# A nanobody against Escherichia coli NrdI

An arginine on a strand of NrdI, from Escherichia coli O7:K1, marks one end of the target site. The site continues along a largely hydrophobic loop and onto the helices beside it. All structures and outcomes here come from computation, and no experiment supports them.

Target: MSQLVYFSSSSENTQRFIERLGLPAVRIPLNERERIQVDEPYILIVPSYGGGGTTGAVPRQVIRFLNDEHNRALLRGVIASGNRNFGEAYGRAGDVIARKCGVPWLYRFELMGTQSDIENVRKGVTEFWQRQPQNA

Starting nanobody: EVQLLESGGGEVQPGGSLRLSCAASGFTISSYDMHWYRQAPGKQREWVSTIYTSGDTNYAESVKGRFTISRDNAKNTLYLQMSSLRAEDTAVYYCARSDEYNNFPSVWGQGTLVTVKP

Folding the sequences together gives this model.
């Protein structure tokens, strides 16, 4: 059972973040010919490419995953990483996905993230899935 | 000391309109990303909309084109203008605050009930 789906490029920065986070997660395959479907609502964690332009900010594997309407319907939010050396536009993949898919951009961090990023995301993801009981 | 207080909920017919307000105290709303969430009975809490410190906005697909988030910085108040309401919009609506780039909200209001009667 997974409430996190992520993509990590060959740099493995996002993979290291996921390992430190310590939550169950499903990886979108690096091989573009491999496809996966998820069967539960999820938060997506992705790296962002480029220095602030919209072209190429979202990895192609992530685009293909979200083009599957089944996967897209289960997306509930996006977390994106980037490189702050690219200015205020770092993590641009998060903004692109949030706007296109109508989901919140929940968090942004640099590269592998700091310990504070790990703590913020772990807490935030855990609380995101909690619900206030409304008795039925 | 930091508080959010929602108001403006009530009963409305399908196709009707409502405007929700969220009065903020203890902080300046223009300095934070502000959000609306909702929770229908028996369902998980669902994100509705965000207005960022920049003034940019984003919406859940289910409400896009029908709902408008806005703020009045002079009144320190967040708004949600709802139109073309449907039965599926029935929920308790919550105002929420978070920091820029950490949009897991940490401050919540008590909520205001919107009921769209058939």
């Amino acid at each position: 059972m997974s409430q996190l789906v992520y993509f990590s490029s060959s740099s493995e920065n996002t993979q290291r973040f996921i390992e430190r986070l310590g939550l169950p997660a499903v990886r979108i395959p690096l091989n573009e010919r491999e496809r996966i479907q998820v069967d539960e609502p999820y938060i997506l964690i992705v790296p962002s490419y480029g220095g602030g332009g919209t072209t190429g900010a979202v990895p192609r594997q992530v685009i293909r995953f979200l083009n599957d309407e089944h996967n897209r319907a289960l997306l509930r939010g996006v977390i994106a990483s980037g490189n702050r050396n690219f200015g205020e536009a770092y993590g641009r993949a998060g903004d692109v996905i949030a706007r296109k898919c109508g989901v919140p951009w929940l968090y942004r961090f640099e590269l592998m993230g700091t310990q504070s990023d790990i703590e913020n995301v772990r807490k935030g993801v855990t609380e995101f899935w909690q619900r206030q009981p409304q008795n039925a | 000391e930091v508080q959010l207080l929602e108001s403006g909920g009530g009963e409305v017919q399908p196709g009707g309109s409502l405007r929700l307000s969220c009065a903020a105290s203890g902080f300046t709303i223009s300095s934070y990303d502000m959000h609306w969430y909702r929770q229908a009975p028996g369902k998980q809490r669902e994100w509705v909309s965000t207005i960022y410190t920049s003034g940019d906005t984003n919406y859940a697909e289910s409400v896009k084109g029908r709902f408008t988030i806005s703020r009045d910085n002079a009144k320190n108040t967040l708004y949600l203008q709802m139109s073309s309401l449907r039965a599926e919009d029935t929920a308790v609506y919550y105002c929420a605050r978070s920091d820029e780039y950490n949009n897991f909200p940490s401050v919540w209001g008590q909520g205001t009930l919107v009921t769209v009667k058939p």

Numbering is sequential along each chain and follows no antibody scheme. Each mutant is made from the running best, initially the starting design.

## CDR3 along the target's loop and strand

The first mutant changes binder tyrosine 101 to lysine. The tyrosine lies against target Arg108 and hydrogen-bonds to it through both backbone and side chain. The calculation is indifferent, and the starting design stays. Lysine keeps the backbone bond and forms a salt bridge with target Asp117, but lost contacts with target Arg99 may offset this.

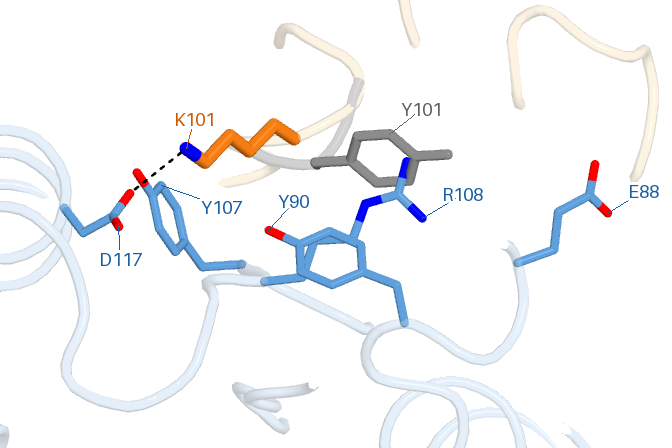
Tyrosine 101 to lysine near target Tyr107, Arg108 and Asp117, with the old side chain gray, the new one orange and target residues blue. Dashes in these pictures mark polar contacts in a single prediction; the discussion ignores those that don't recur across predictions.

Next comes asparagine 103 to isoleucine, where the asparagine hydrogen-bonds to the backbone of target Trp105 and Leu106. This is expected to hurt badly. No reliable pose emerges, perhaps because a side chain branched so near the backbone disturbs the pairing with Leu106.

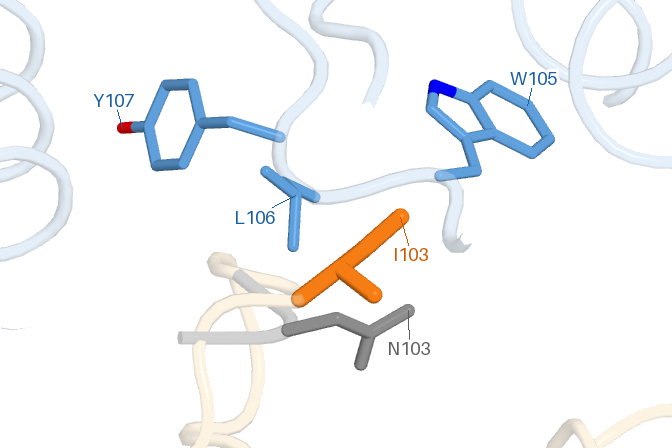
Asparagine 103 to isoleucine, with target Trp105, Leu106 and Tyr107.

Asparagine 102 to threonine alters a residue resting on target Tyr107. The calculation disfavors it. Threonine touches Tyr107 and target Asn120, but the binder shifts and its Tyr101 loses the backbone bond to target Arg108, a plausible source of the penalty.

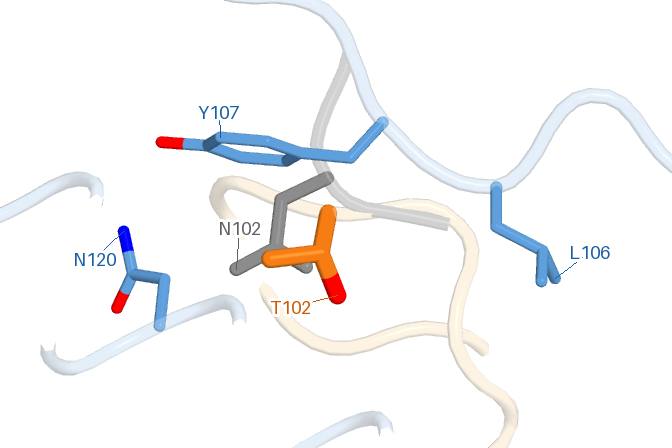
Asparagine 102 to threonine, with target Tyr107 and Asn120.

Phenylalanine 104 to isoleucine replaces a ring nestled among target Ile79, Leu106, Tyr107, Gly124, Val125 and Phe128. The mutant is strongly disfavored and cannot be placed with confidence. Isoleucine probably lacks the reach and flat face to fill this hydrophobic pocket.

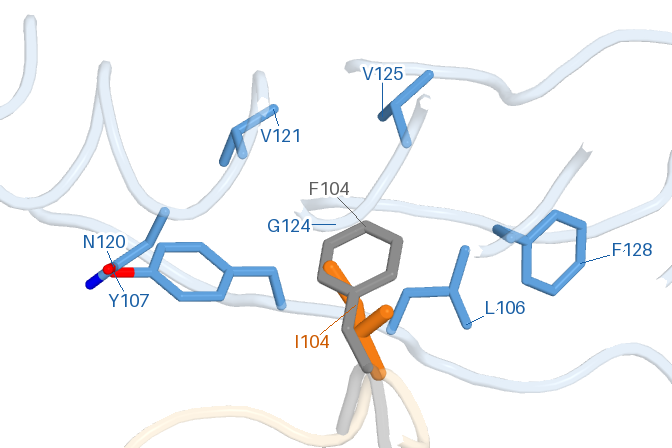
Phenylalanine 104 to isoleucine, with target Leu106, Val125 and Phe128.

One mutant combines tyrosine 52 to leucine, tyrosine 101 to aspartate and phenylalanine 104 to glutamate. The old residues respectively graze target Trp105, bond to target Arg108 and fill the pocket. Together the mutations are expected to hurt greatly, and the pose is uncertain. A charge in place of the pocket ring is the likeliest cause, though it is not isolated.

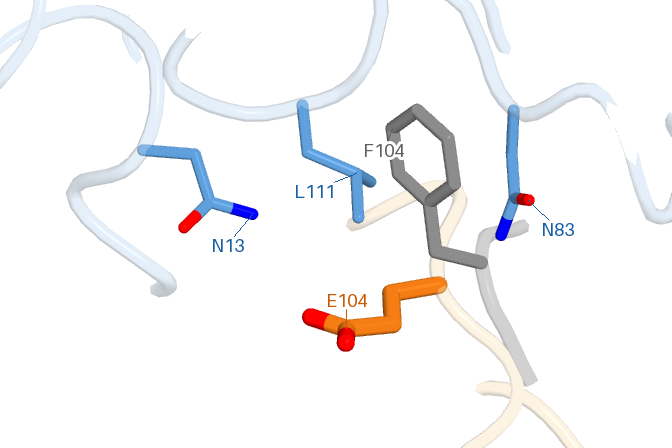
Phenylalanine 104 to glutamate near target Asn13, Asn83 and Leu111, with the old binder overlaid on the new pose.

Tyrosine 101 to isoleucine swaps out the side chain that meets target Arg108. It is disfavored by the calculation. Only the backbone bond remains at this position, suggesting that the charged surroundings prefer a side chain with a polar group.

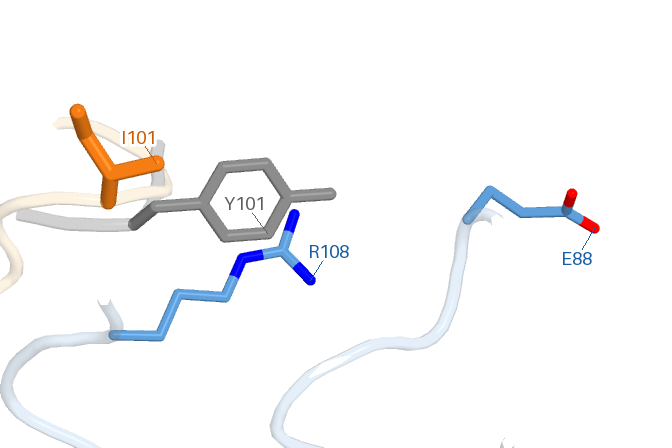
Tyrosine 101 to isoleucine, with target Glu88 and Arg108.

Asparagine 103 to tyrosine exchanges the amide bonded to target Trp105's backbone for a phenol. The change is expected to hurt. The ring lies against target Trp105, Leu106 and Tyr107, but the binder moves and its Tyr101 no longer rests on target Arg108. That displacement may outweigh the added contact.

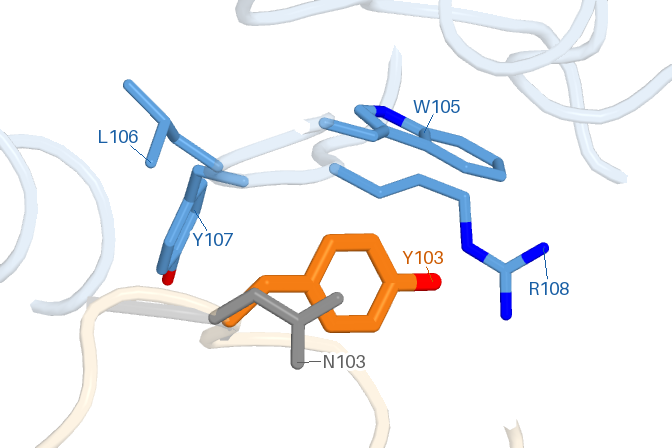
Asparagine 103 to tyrosine, with target Trp105, Leu106 and Tyr107.

## The hydrophobic pocket and target Arg99

Aspartate 56 to serine, tyrosine 101 to asparagine and phenylalanine 104 to isoleucine together alter the partners of target Arg99, Arg108 and the pocket. The calculation heavily disfavors the set. Binder Asn101 keeps the Arg108 contacts, but Ser56 loses the salt bridge to Arg99, and Ile104 reaches only target Leu106 and Gly124. Judging by its earlier result, the isoleucine alone could explain this.

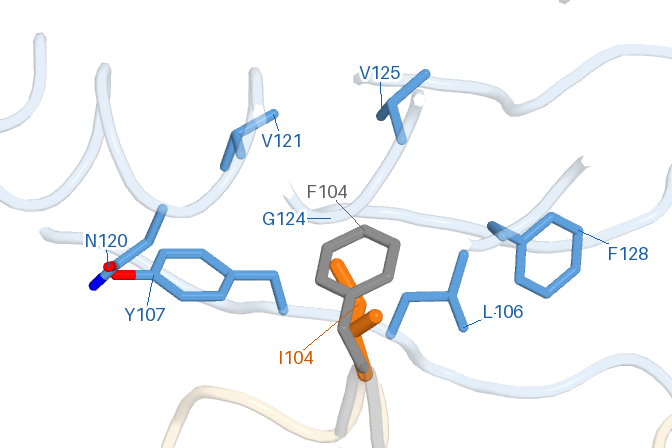
Phenylalanine 104 to isoleucine in the combined mutant, with target Leu106, Gly124 and Phe128.

Phenylalanine 104 to histidine offers the pocket a smaller, polar ring. This is expected to hurt severely. No dependable pose is found, so aromatic character alone seems insufficient here.

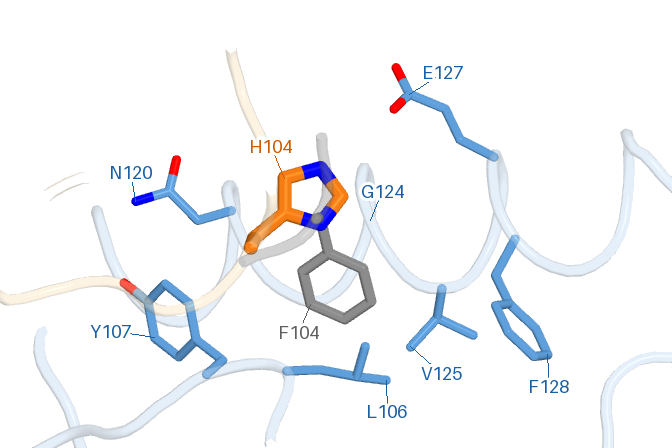
Phenylalanine 104 to histidine, with target Leu106, Val125 and Phe128.

In CDR2, aspartate 56 to tyrosine replaces the charge paired with target Arg99. The mutant is disfavored by a wide margin. Tyrosine only brushes target Arg92 and Arg99, which suggests that bulk cannot stand in for the salt bridge.

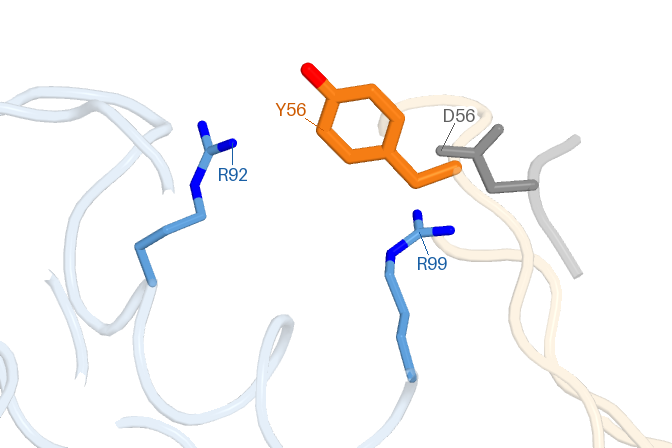
Aspartate 56 to tyrosine, with target Arg92 and Arg99.

Asparagine 102 to valine, asparagine 103 to leucine and phenylalanine 104 to leucine put aliphatic side chains on the stretch touching the target loop and pocket. The calculation strongly disfavors them and yields no trustworthy pose. Loss of the pocket ring may be responsible, but the effects cannot be separated.

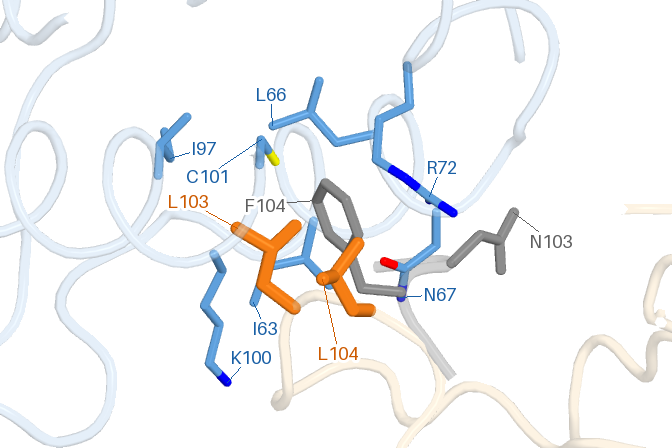
Phenylalanine 104 to leucine and asparagine 103 to leucine near target Leu66, Ile97 and Lys100, with the old binder overlaid on the new pose.

## Around target Arg108

The next mutant carries glutamate 100 to isoleucine, tyrosine 101 to glutamate and asparagine 103 to proline. Binder Glu100 has no steady partner, while the others pair with the backbone of target Arg108 and Leu106. The combination is expected to hurt considerably. The binder shifts and both pairings disappear, possibly because proline has no backbone hydrogen to donate.

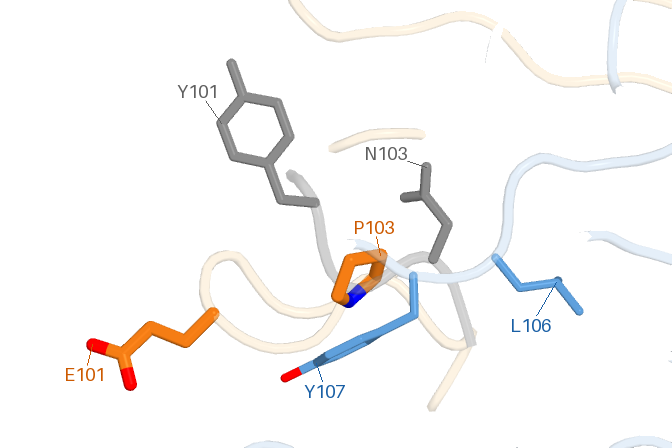
Tyrosine 101 to glutamate and asparagine 103 to proline near target Leu106 and Tyr107, with the old binder overlaid on the new pose.

Tyrosine 101 to asparagine, now alone, shortens the side chain lying against target Arg108. It is slightly favored and becomes the running best. Asparagine preserves the hydrogen bonds, and binder Phe104 gains a backbone bond to target Leu106. The smaller residue may let CDR3 settle closer.

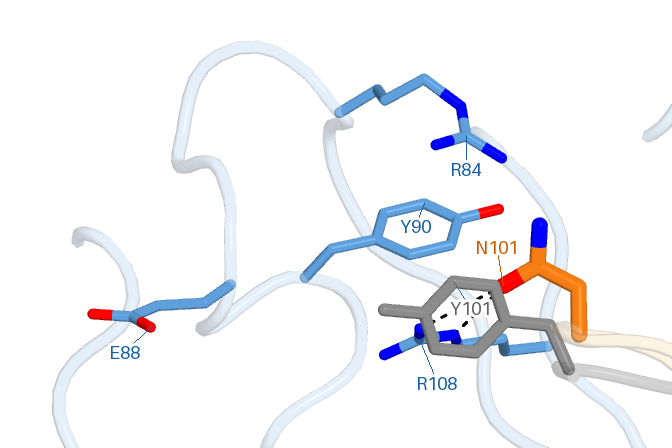
Tyrosine 101 to asparagine, with target Arg84, Tyr90 and Arg108.

Serine 54 to asparagine, glutamate 100 to glycine and asparagine 101 to aspartate follow together. In the running best, Ser54 has no lasting contact, Glu100 now forms a salt bridge with target Arg108, and Asn101 hydrogen-bonds to that arginine. The set is expected to help, and all three mutations are carried forward. Binder Asp101 forms salt bridges with target Arg84 and Arg108 and a hydrogen bond with target Tyr90, while Asn54 and Gly100 make no steady contact. Charge pairing or glycine's flexibility could contribute.

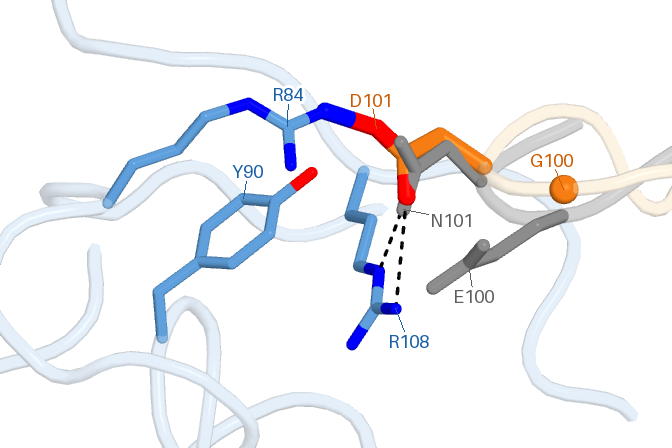
Asparagine 101 to aspartate and glutamate 100 to glycine, with target Arg84, Tyr90 and Arg108.

Aspartate 101 to asparagine removes the charge facing those target arginines. The prediction hardly changes, and the running best keeps aspartate. The salt bridges vanish while the backbone bond to Arg108 persists, so the previous gain probably does not rest on this charge alone.

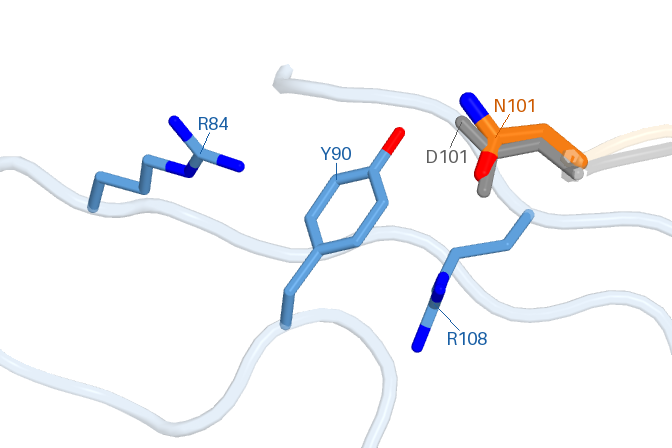
Aspartate 101 to asparagine, with target Arg84, Tyr90 and Arg108.

## The central loop and its flanks

Phenylalanine 104 to isoleucine recurs, now with the phenylalanine both filling the pocket and pairing with target Leu106's backbone. Again the calculation sharply disfavors it. No convincing pose forms, so the changes nearby apparently cannot compensate for the missing ring.

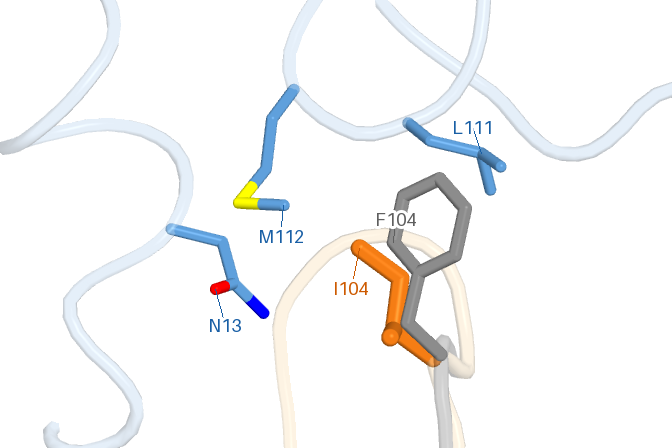
Phenylalanine 104 to isoleucine near target Asn13, Leu111 and Met112, with the old binder overlaid on the new pose.

Asparagine 103 to phenylalanine replaces the side chain bonded to target Trp105's backbone. The calculation favors this mutant, making it the running best. The ring spreads across target Trp105, Leu106, Tyr107 and Arg108, and the backbone bond to Leu106 holds. A flat, nonpolar face seems to suit this surface. Tyrosine's different result may reflect its hydroxyl or the earlier CDR3 sequence around it.

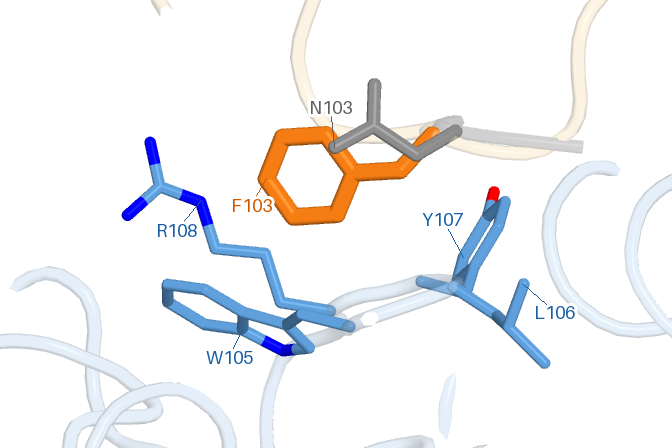
Asparagine 103 to phenylalanine, with target Trp105, Leu106, Tyr107 and Arg108.

Threonine 57 to valine and asparagine 58 to tyrosine accompany phenylalanine 104 to tyrosine. The old CDR2 residues hydrogen-bond to target Arg99 and Ala98 respectively, and the phenylalanine occupies the pocket. This is expected to hurt greatly, and the binder's placement becomes unreliable. A buried hydroxyl or crowding at CDR2 could each be the cause.

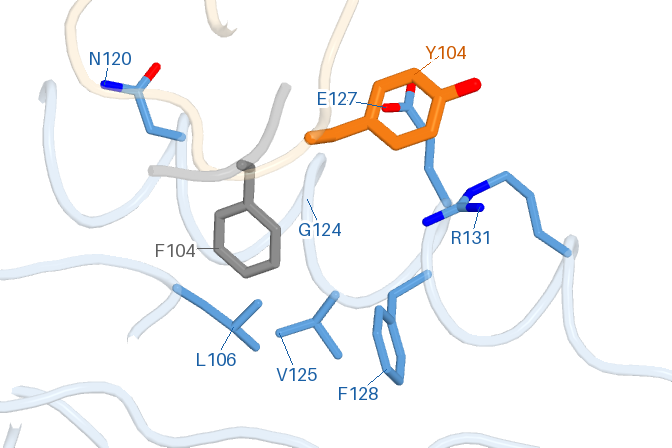
Phenylalanine 104 to tyrosine, with target Leu106, Gly124 and Phe128.

Threonine 57 to tyrosine, tyrosine 59 to glutamine and aspartate 101 to glutamate change residues that respectively bond to target Arg99, skim Gly102, and pair with Arg84 and Arg108. The calculation shows no clear preference, so the running best stands. These contacts survive, probably because position 57 bonds through its backbone and glutamate retains the charge.

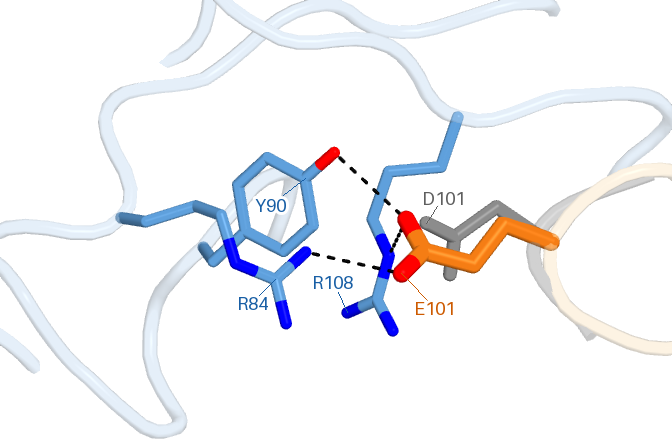
Aspartate 101 to glutamate, with target Arg84, Tyr90 and Arg108.

## The whole interface

The best design overall carries serine 54 to asparagine, glutamate 100 to glycine, tyrosine 101 to aspartate and asparagine 103 to phenylalanine. It is strongly favored over the start, and its interface is predicted with confidence.

Final nanobody: EVQLLESGGGEVQPGGSLRLSCAASGFTISSYDMHWYRQAPGKQREWVSTIYTNGDTNYAESVKGRFTISRDNAKNTLYLQMSSLRAEDTAVYYCARSDGDNFFPSVWGQGTLVTVKP

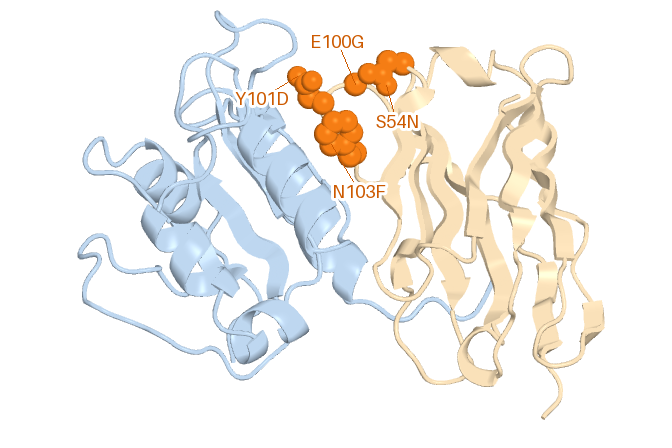
The final complex, with the target pale blue, the binder pale orange and the changed side chains as orange spheres.

Above all, the predictions favor binder Phe104 in the hydrophobic pocket between target Leu106 and the helix bearing Val125 and Phe128. They also favor keeping Asp56 opposite target Arg99 and, in the final CDR3 context, placing phenylalanine at 103 across the target loop. Position 101 suits a polar residue that preserves the backbone bond to target Arg108, with negative charge optional, and asparagine is preferred to threonine at 102. Framework Trp47 covers target Gly102 through Pro104, but its importance is untested.

The calculations argue against smaller or more polar residues at 104, isoleucine at 101 or 103, and changes that pull CDR3 out of its backbone pairing with target Leu106 and Arg108.